# Nanobody substitutions against a TNase-like domain

The target is a TNase-like domain-containing protein from Rhodospirillales, possibly just one domain of it. The nanobody's site spans an exposed loop and neighbouring helices, mixing hydrophobic and polar surface.

Target sequence: MEMLIGKPRVTDGDSLRIGKTRIRLYGIDAPERMQTCGAKKSKWRCGWESTNALANLVTNHWVTCYKKDIDRYGRLVATCTVGSVDVNLYMVENGWAMAYRRYSSDYVDAEEIAKKHKKGIWRSQFIAPWKWRKEKKKIN

Starting nanobody: EVQLVESGGGLVQAGGSLGLSCSASGLMFRFTSMGWYRQAPGKQREFVARIYSSGATKYADTVKGRFTISRDNAKNTVYLQMNSLKPEDTAVYYCSSIRIGGGDYWGQGTLVTVSS

Structure prediction before any mutation:
């Protein structure tokens, strides 16, 4: 299996770059960078916080990404690690990404635990990231 | 190098209690999900408890209500408090760091013997 090692630049809560390679974290879906969560009087920048959670984990560290696929946009779809830490799992279990069941069941248990304990995005109401992307497409 | 070192095992009478600890080094502990597994002689290793980096916990049905997993990020230590012990709990208990997308790390194990 092809792997890529390097110091990443974080794009959002499920996307990063190592060098020129764009990487999409396999099996998870994080709020878009500009996405907000919560009721209208208590909105919070959940996309920004999800992005920061990934950045806090990986910035200035050597990250190893193991290829699962190449998507239709040319991104490396991967599971990534930092030392002993499973990056994809970390994002889901702390409530910074949803399990993306269309592509994998690997993270479903972690999502259910994060939801049950109201971690991250599960502490308030929110629109699923894929649905939020559809709404932004209509505006453009 | 990742090292996981279990301690606290021993002999205890049925109905008794025992606390295990696992000291971790060489890993980003506060970001790492940790777990306890056990293996009785001649049996497969089985899941006991997991504590996620978020602090959330999960237990095997056979130990729910009797065992409690906890962690101290300042001490890089995970604990397993075992109450109401039964002879069926006799096993070598292993500490583990848990990953889906990579290999797990395991300690050497600590023996717990529960006498009737």
């Amino acid at each position: 299996m092809e792997m890529l090692i390097g110091k990443p630049r974080v794009t959002d809560g499920d996307s990063l770059r190592i060098g020129k390679t764009r990487i999409r974290l396999y099996g998870i879906d994080a709020p878009e960078r500009m996405q907000t969560c919560g009721a209208k009087k208590s909105k919070w920048r959940c996309g920004w916080e999800s992005t920061n959670a990934l950045a806090n984990l990986v910035t200035n560290h050597w990250v190893t990404c193991y290829k699962k696929d190449i998507d239709r946009y040319g991104r490396l779809v991967a599971t990534c690690t930092v030392g002993s830490v499973d990056v994809n799992l970390y994002m889901v279990e702390n409530g910074w990404a949803m399990a993306y069941r269309r592509y994998s069941s690997d993270y479903v248990d972690a999502e259910e635990i994060a939801k049950k304990h109201k971690k991250g995005i599960w502490r308030s109401q929110f629109i699923a990231p894929w649905k939020w992307r559809k709404e932004k497409k209509k505006i453009n | 190098e990742v090292q996981l070192v279990e301690s606290g095992g021993g002999l205890v009478q049925a109905g008794g209690s025992l606390g295990l600890s696992c000291s971790a080094s060489g890993l980003m502990f506060r970001f790492t999900s940790m777990g306890w597994y056990r293996q009785a002689p001649g049996k497969q290793r089985e899941f006991v408890a997991r504590i996620y980096s978020s602090g959330a916990t999960k237990y095997a049905d056979t130990v729910k209500g009797r065992f409690t997993i906890s962690r101290d990020n300042a001490k890089n230590t995970v604990y397993l408090q075992m109450n109401s012990l039964k002879p069926e709990d006799t096993a070598v208990y292993y500490c583990s760091s848990i990953r889906i997308g990579g290999g797990d790390y395991w300690g050497q194990g600590t023996l717990v013997t529960v006498s009737s």

All structures and binding outcomes here are computer predictions, not measurements. Numbering is sequential along each chain, with no antibody scheme.

Initially, the binder's CDR1 and CDR3 flank the target's V82–D86 loop, while CDR2 lies against target E93, N94, I113, H117 and K119. Each mutant is built on the running best and compared with it.

## CDR1 and CDR2 against the helices

A56->L enlarges a CDR2 alanine that rests on target H117. The mutant is predicted to bind worse and is set aside. It has no reliable pose, so crowding by the branched leucine is only a guess.

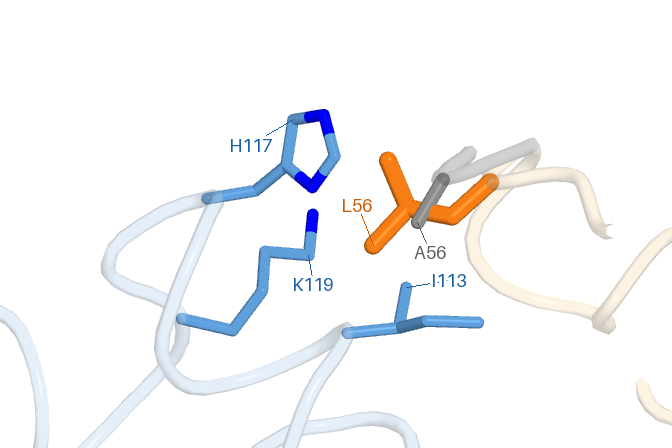
A56->L near target I113, H117 and K119, with the old side chain gray, the new one orange and target residues blue. Here and below, any dashes link polar atoms that lie close in one sampled model; only those that persist from model to model count as bonds in the text.

F31->Y adds a hydroxyl to the CDR1 ring lying against target L57, V85 and Y90. This is predicted to be tolerated, without real gain, so phenylalanine stays. Tyrosine keeps the same partners, and the backbone of binder M28 gains a hydrogen bond to target S84. The shared aromatic ring probably does the work.

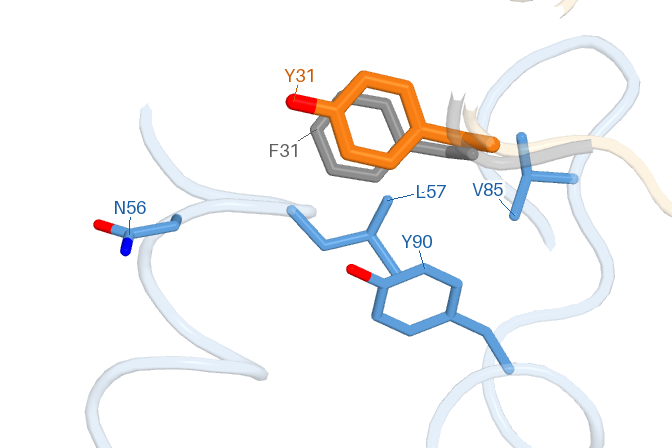
F31->Y among target N56, L57, V85 and Y90.

S54->G strips a serine that hydrogen-bonds to the backbone of target E93, contacts N94 and K119, and bonds to K119 through its own backbone. It is predicted to impair binding and is dropped. No dependable pose emerges; losing the hydroxyl and loosening the loop could both contribute.

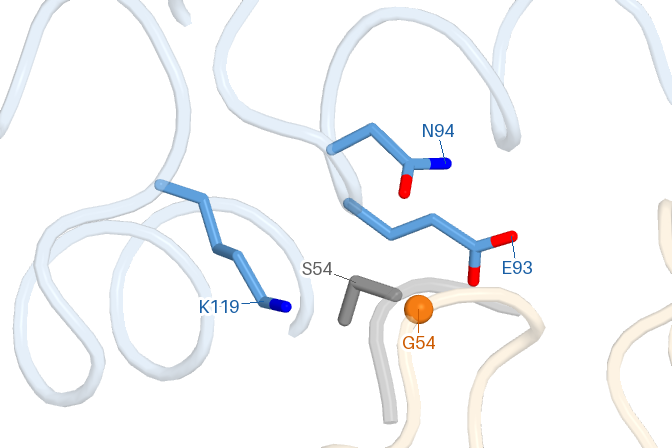
S54->G beside target E93, N94 and K119.

A56->N puts a polar amide where alanine's methyl meets target H117. The prediction is for worse binding, and alanine stays. The mutant cannot be placed with confidence, but since leucine and asparagine both lose ground, size looks more relevant than polarity.

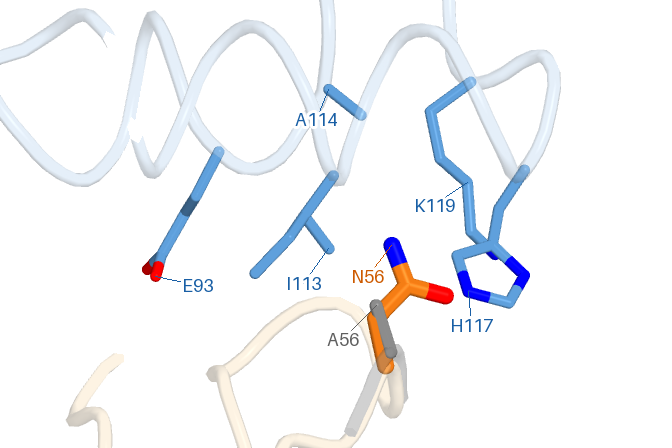
A56->N with target E93, I113, A114, H117 and K119.

S53->N alters a serine that touches target Y90, hydrogen-bonds to N94 and bonds through its backbone to E93. The substitution is predicted to be damaging and is not kept. With the pose uncertain, I can only suggest that the longer amide fails to reproduce serine's geometry.

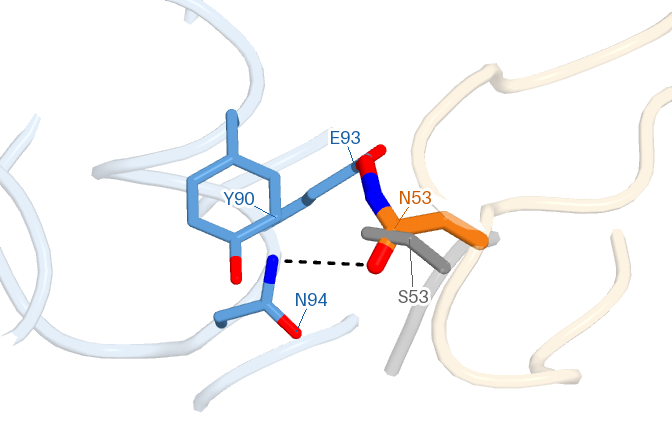
S53->N near target Y90, E93 and N94.

## Around the target's V82–D86 loop

R99->A truncates a CDR3 arginine that runs along target S84, V85 and D86 and hydrogen-bonds to the backbone of G83. Binding is predicted to suffer, so arginine remains. There is no trustworthy pose, though alanine is presumably too short to cover that stretch.

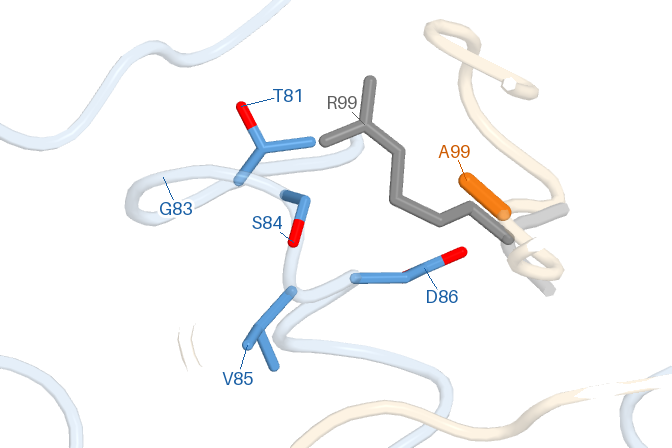
R99->A alongside target T81, G83, S84, V85 and D86.

L27->I moves the branch point of a CDR1 side chain touching target S84. Predicted binding is essentially unchanged, and the starting design remains the running best. Isoleucine also meets S84, suggesting that either shape serves in this setting.

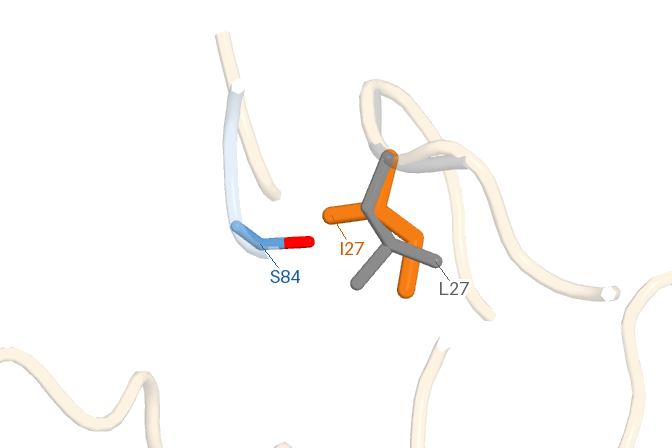
L27->I next to target S84.

G101->R places a long, charged side chain on a CDR3 position whose backbone hydrogen-bonds to target D86. This mutant is predicted to bind far better and becomes the running best. R101 trades that bond for packing against target Y66. Elsewhere, binder F31 loses target V85, binder S53 loses target Y90, and binder R99 gives up its bond to target G83. Arginine's flat guanidinium and aliphatic stem both suit aromatic rings, so reaching Y66 plausibly outweighs those losses. Replacing glycine may also steady CDR3.

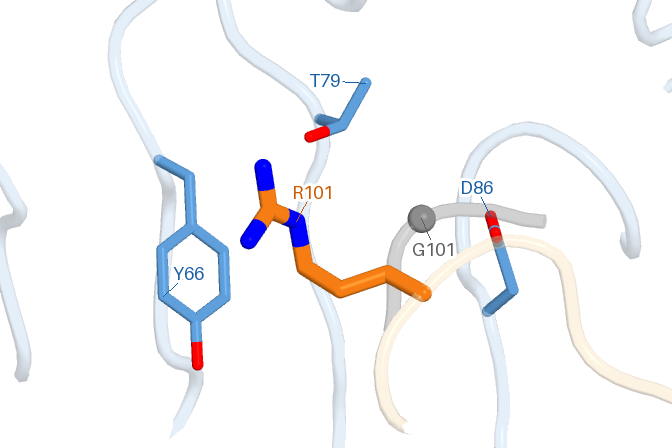
G101->R with target Y66, T79 and D86.

## The polar patch at target E93 and N94

With R101 in place, S33->A removes the CDR1 hydroxyl that hydrogen-bonds to target E93. It is predicted to be severely damaging and is discarded. Alanine only grazes E93, and binder M28 loses target H61. Binder F31 regains target V85, binder Y52 meets target A110, and binder K58 forms a salt bridge with target D109. These gains apparently cannot make up for depriving the carboxylate of a polar partner.

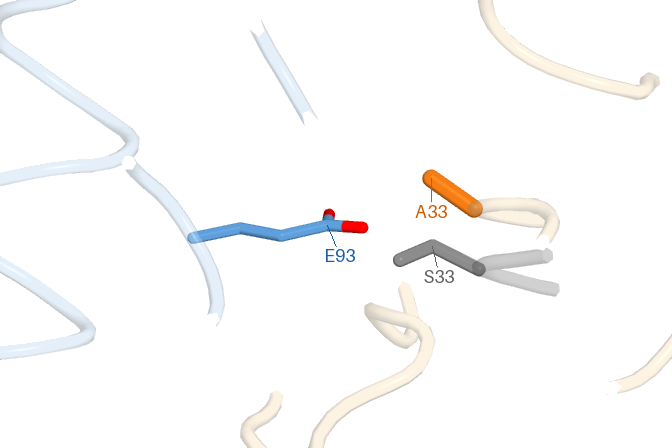
S33->A facing target E93.

S54->Y introduces a large ring where serine now nestles against target N94 and K119, bonding to both through its backbone. Much worse binding is predicted, so serine stays. Tyrosine contacts target E93, N94 and K119 and hydrogen-bonds to the E93 backbone, but the bonds to N94 and K119 disappear. Its bulk probably displaces the turn. Together with the glycine result, this points to a small polar side chain.

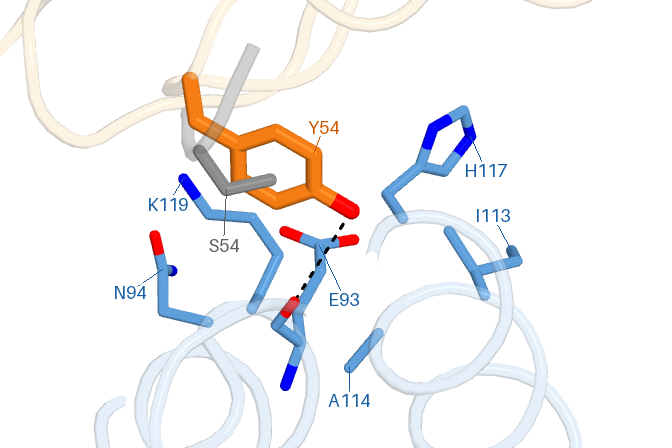
S54->Y among target E93, N94, I113, A114, H117 and K119.

S33->K exchanges the serine hydrogen-bonded to target E93 for a long amine. The change is predicted to improve binding and joins R101 in the running best. Lysine lies along E93 and forms a salt bridge with it, although binder I100 loses target Y107. Charge complementarity is the likely reason, and it fits the series: alanine offers the glutamate almost nothing, serine a neutral hydrogen bond, and lysine an opposite charge.

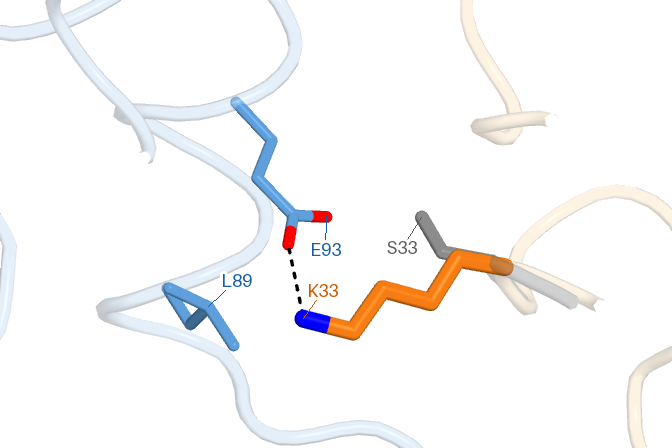
S33->K near target L89 and E93.

S53->D puts a carboxylate in place of the hydroxyl bonded to target N94. It is predicted to impair binding greatly and is rejected. No convincing pose is available. Repulsion from nearby target E93 is conceivable, but neutral asparagine also fared poorly, so size or geometry probably matters too.

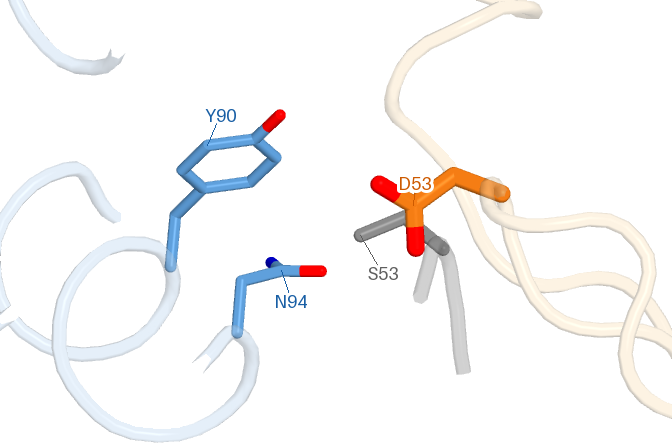
S53->D beside target Y90 and N94.

## The edges at target S84 and H117

L27->I is now made alongside K33 and R101, where leucine only brushes target S84. Here it is predicted to bind worse, and leucine is retained. Isoleucine makes fuller contact with S84, which does not explain the loss. A substitution that looks neutral in one background need not be so in another.

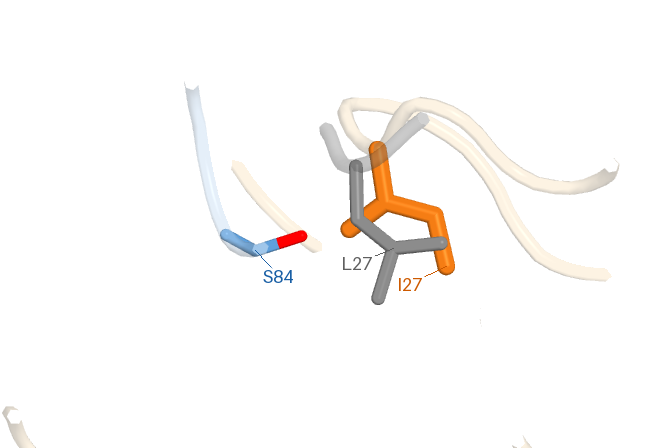
L27->I shown with target S84.

A56->K replaces the methyl against target H117 with a long, positive side chain. The predicted damage is large, and the running best stands. The pose is unresolved. Target K115, K116, K118 and K119 could repel the added charge, though limited room is the simplest explanation covering leucine, asparagine and lysine alike.

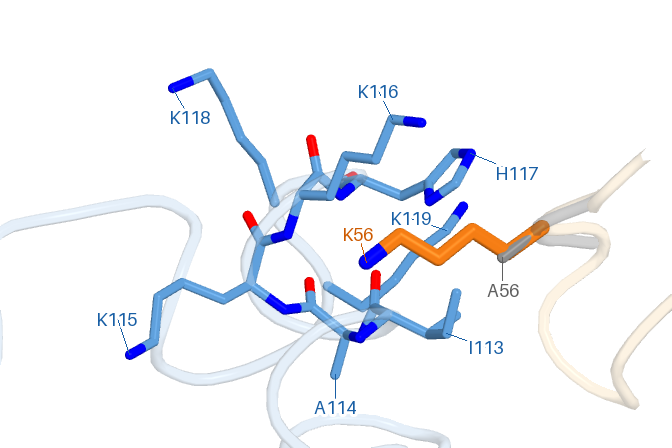
A56->K laid onto the earlier design's pose, near target I113 through K119.

L27->Q swaps the leucine skimming target S84 for a polar amide. This mutant is predicted to bind much worse and is not carried forward. Glutamine finds no lasting partner. Binder M28 loses target H61, binder M28 and F31 pick up target V85, and binder R99 hydrogen-bonds to target S84. Leucine may help shape CDR1 from within, a role that isoleucine fills only in some backgrounds and glutamine fills poorly.

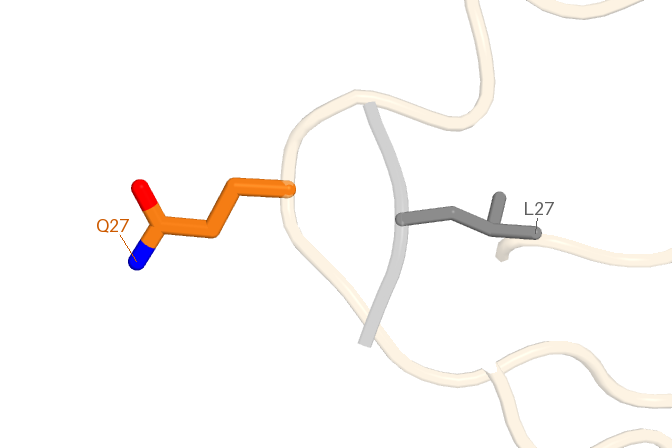
L27->Q with the old binder laid onto the new pose and no target residue close enough to draw.

## The interface as a whole

The best design overall carries S33->K/G101->R. It is predicted to bind far better than the start, with moderate confidence in the modelled interface.

Final nanobody: EVQLVESGGGLVQAGGSLGLSCSASGLMFRFTKMGWYRQAPGKQREFVARIYSSGATKYADTVKGRFTISRDNAKNTVYLQMNSLKPEDTAVYYCSSIRIRGGDYWGQGTLVTVSS

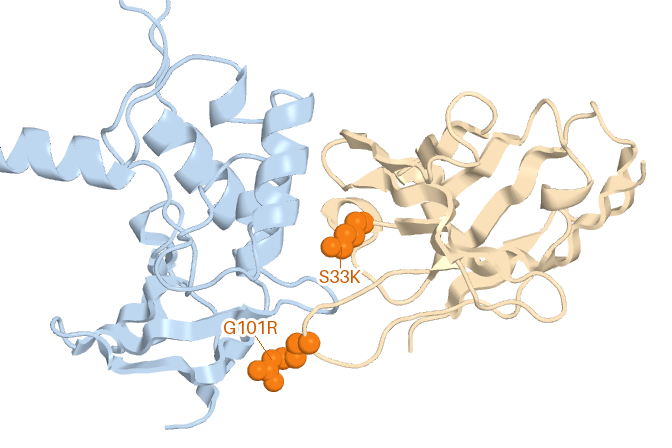
The final complex, with the target pale blue, the binder pale orange and the side chains changed by S33->K/G101->R as orange spheres.

The predictions favor arginine at binder position 101, reaching target Y66, and lysine at 33, pairing with target E93. In CDR2 they favor small residues: serine at 53 for target N94, serine at 54 for target N94 and K119, and alanine at 56 against target H117.

They also support an aromatic ring at binder 31 over target L57 and Y90, arginine at 99 beside target S84, and leucine at 27 despite its scant contact. Binder M28, Y52, I100 and Y105 supply further packing, but their preferences are untested.

The changes to avoid, on this computed evidence, are added bulk at binder 53, 54 or 56, glycine at 54, alanine at 33 or 99, and replacement of L27, especially by glutamine. Positive charge appears useful where it has a specific partner and room to reach it.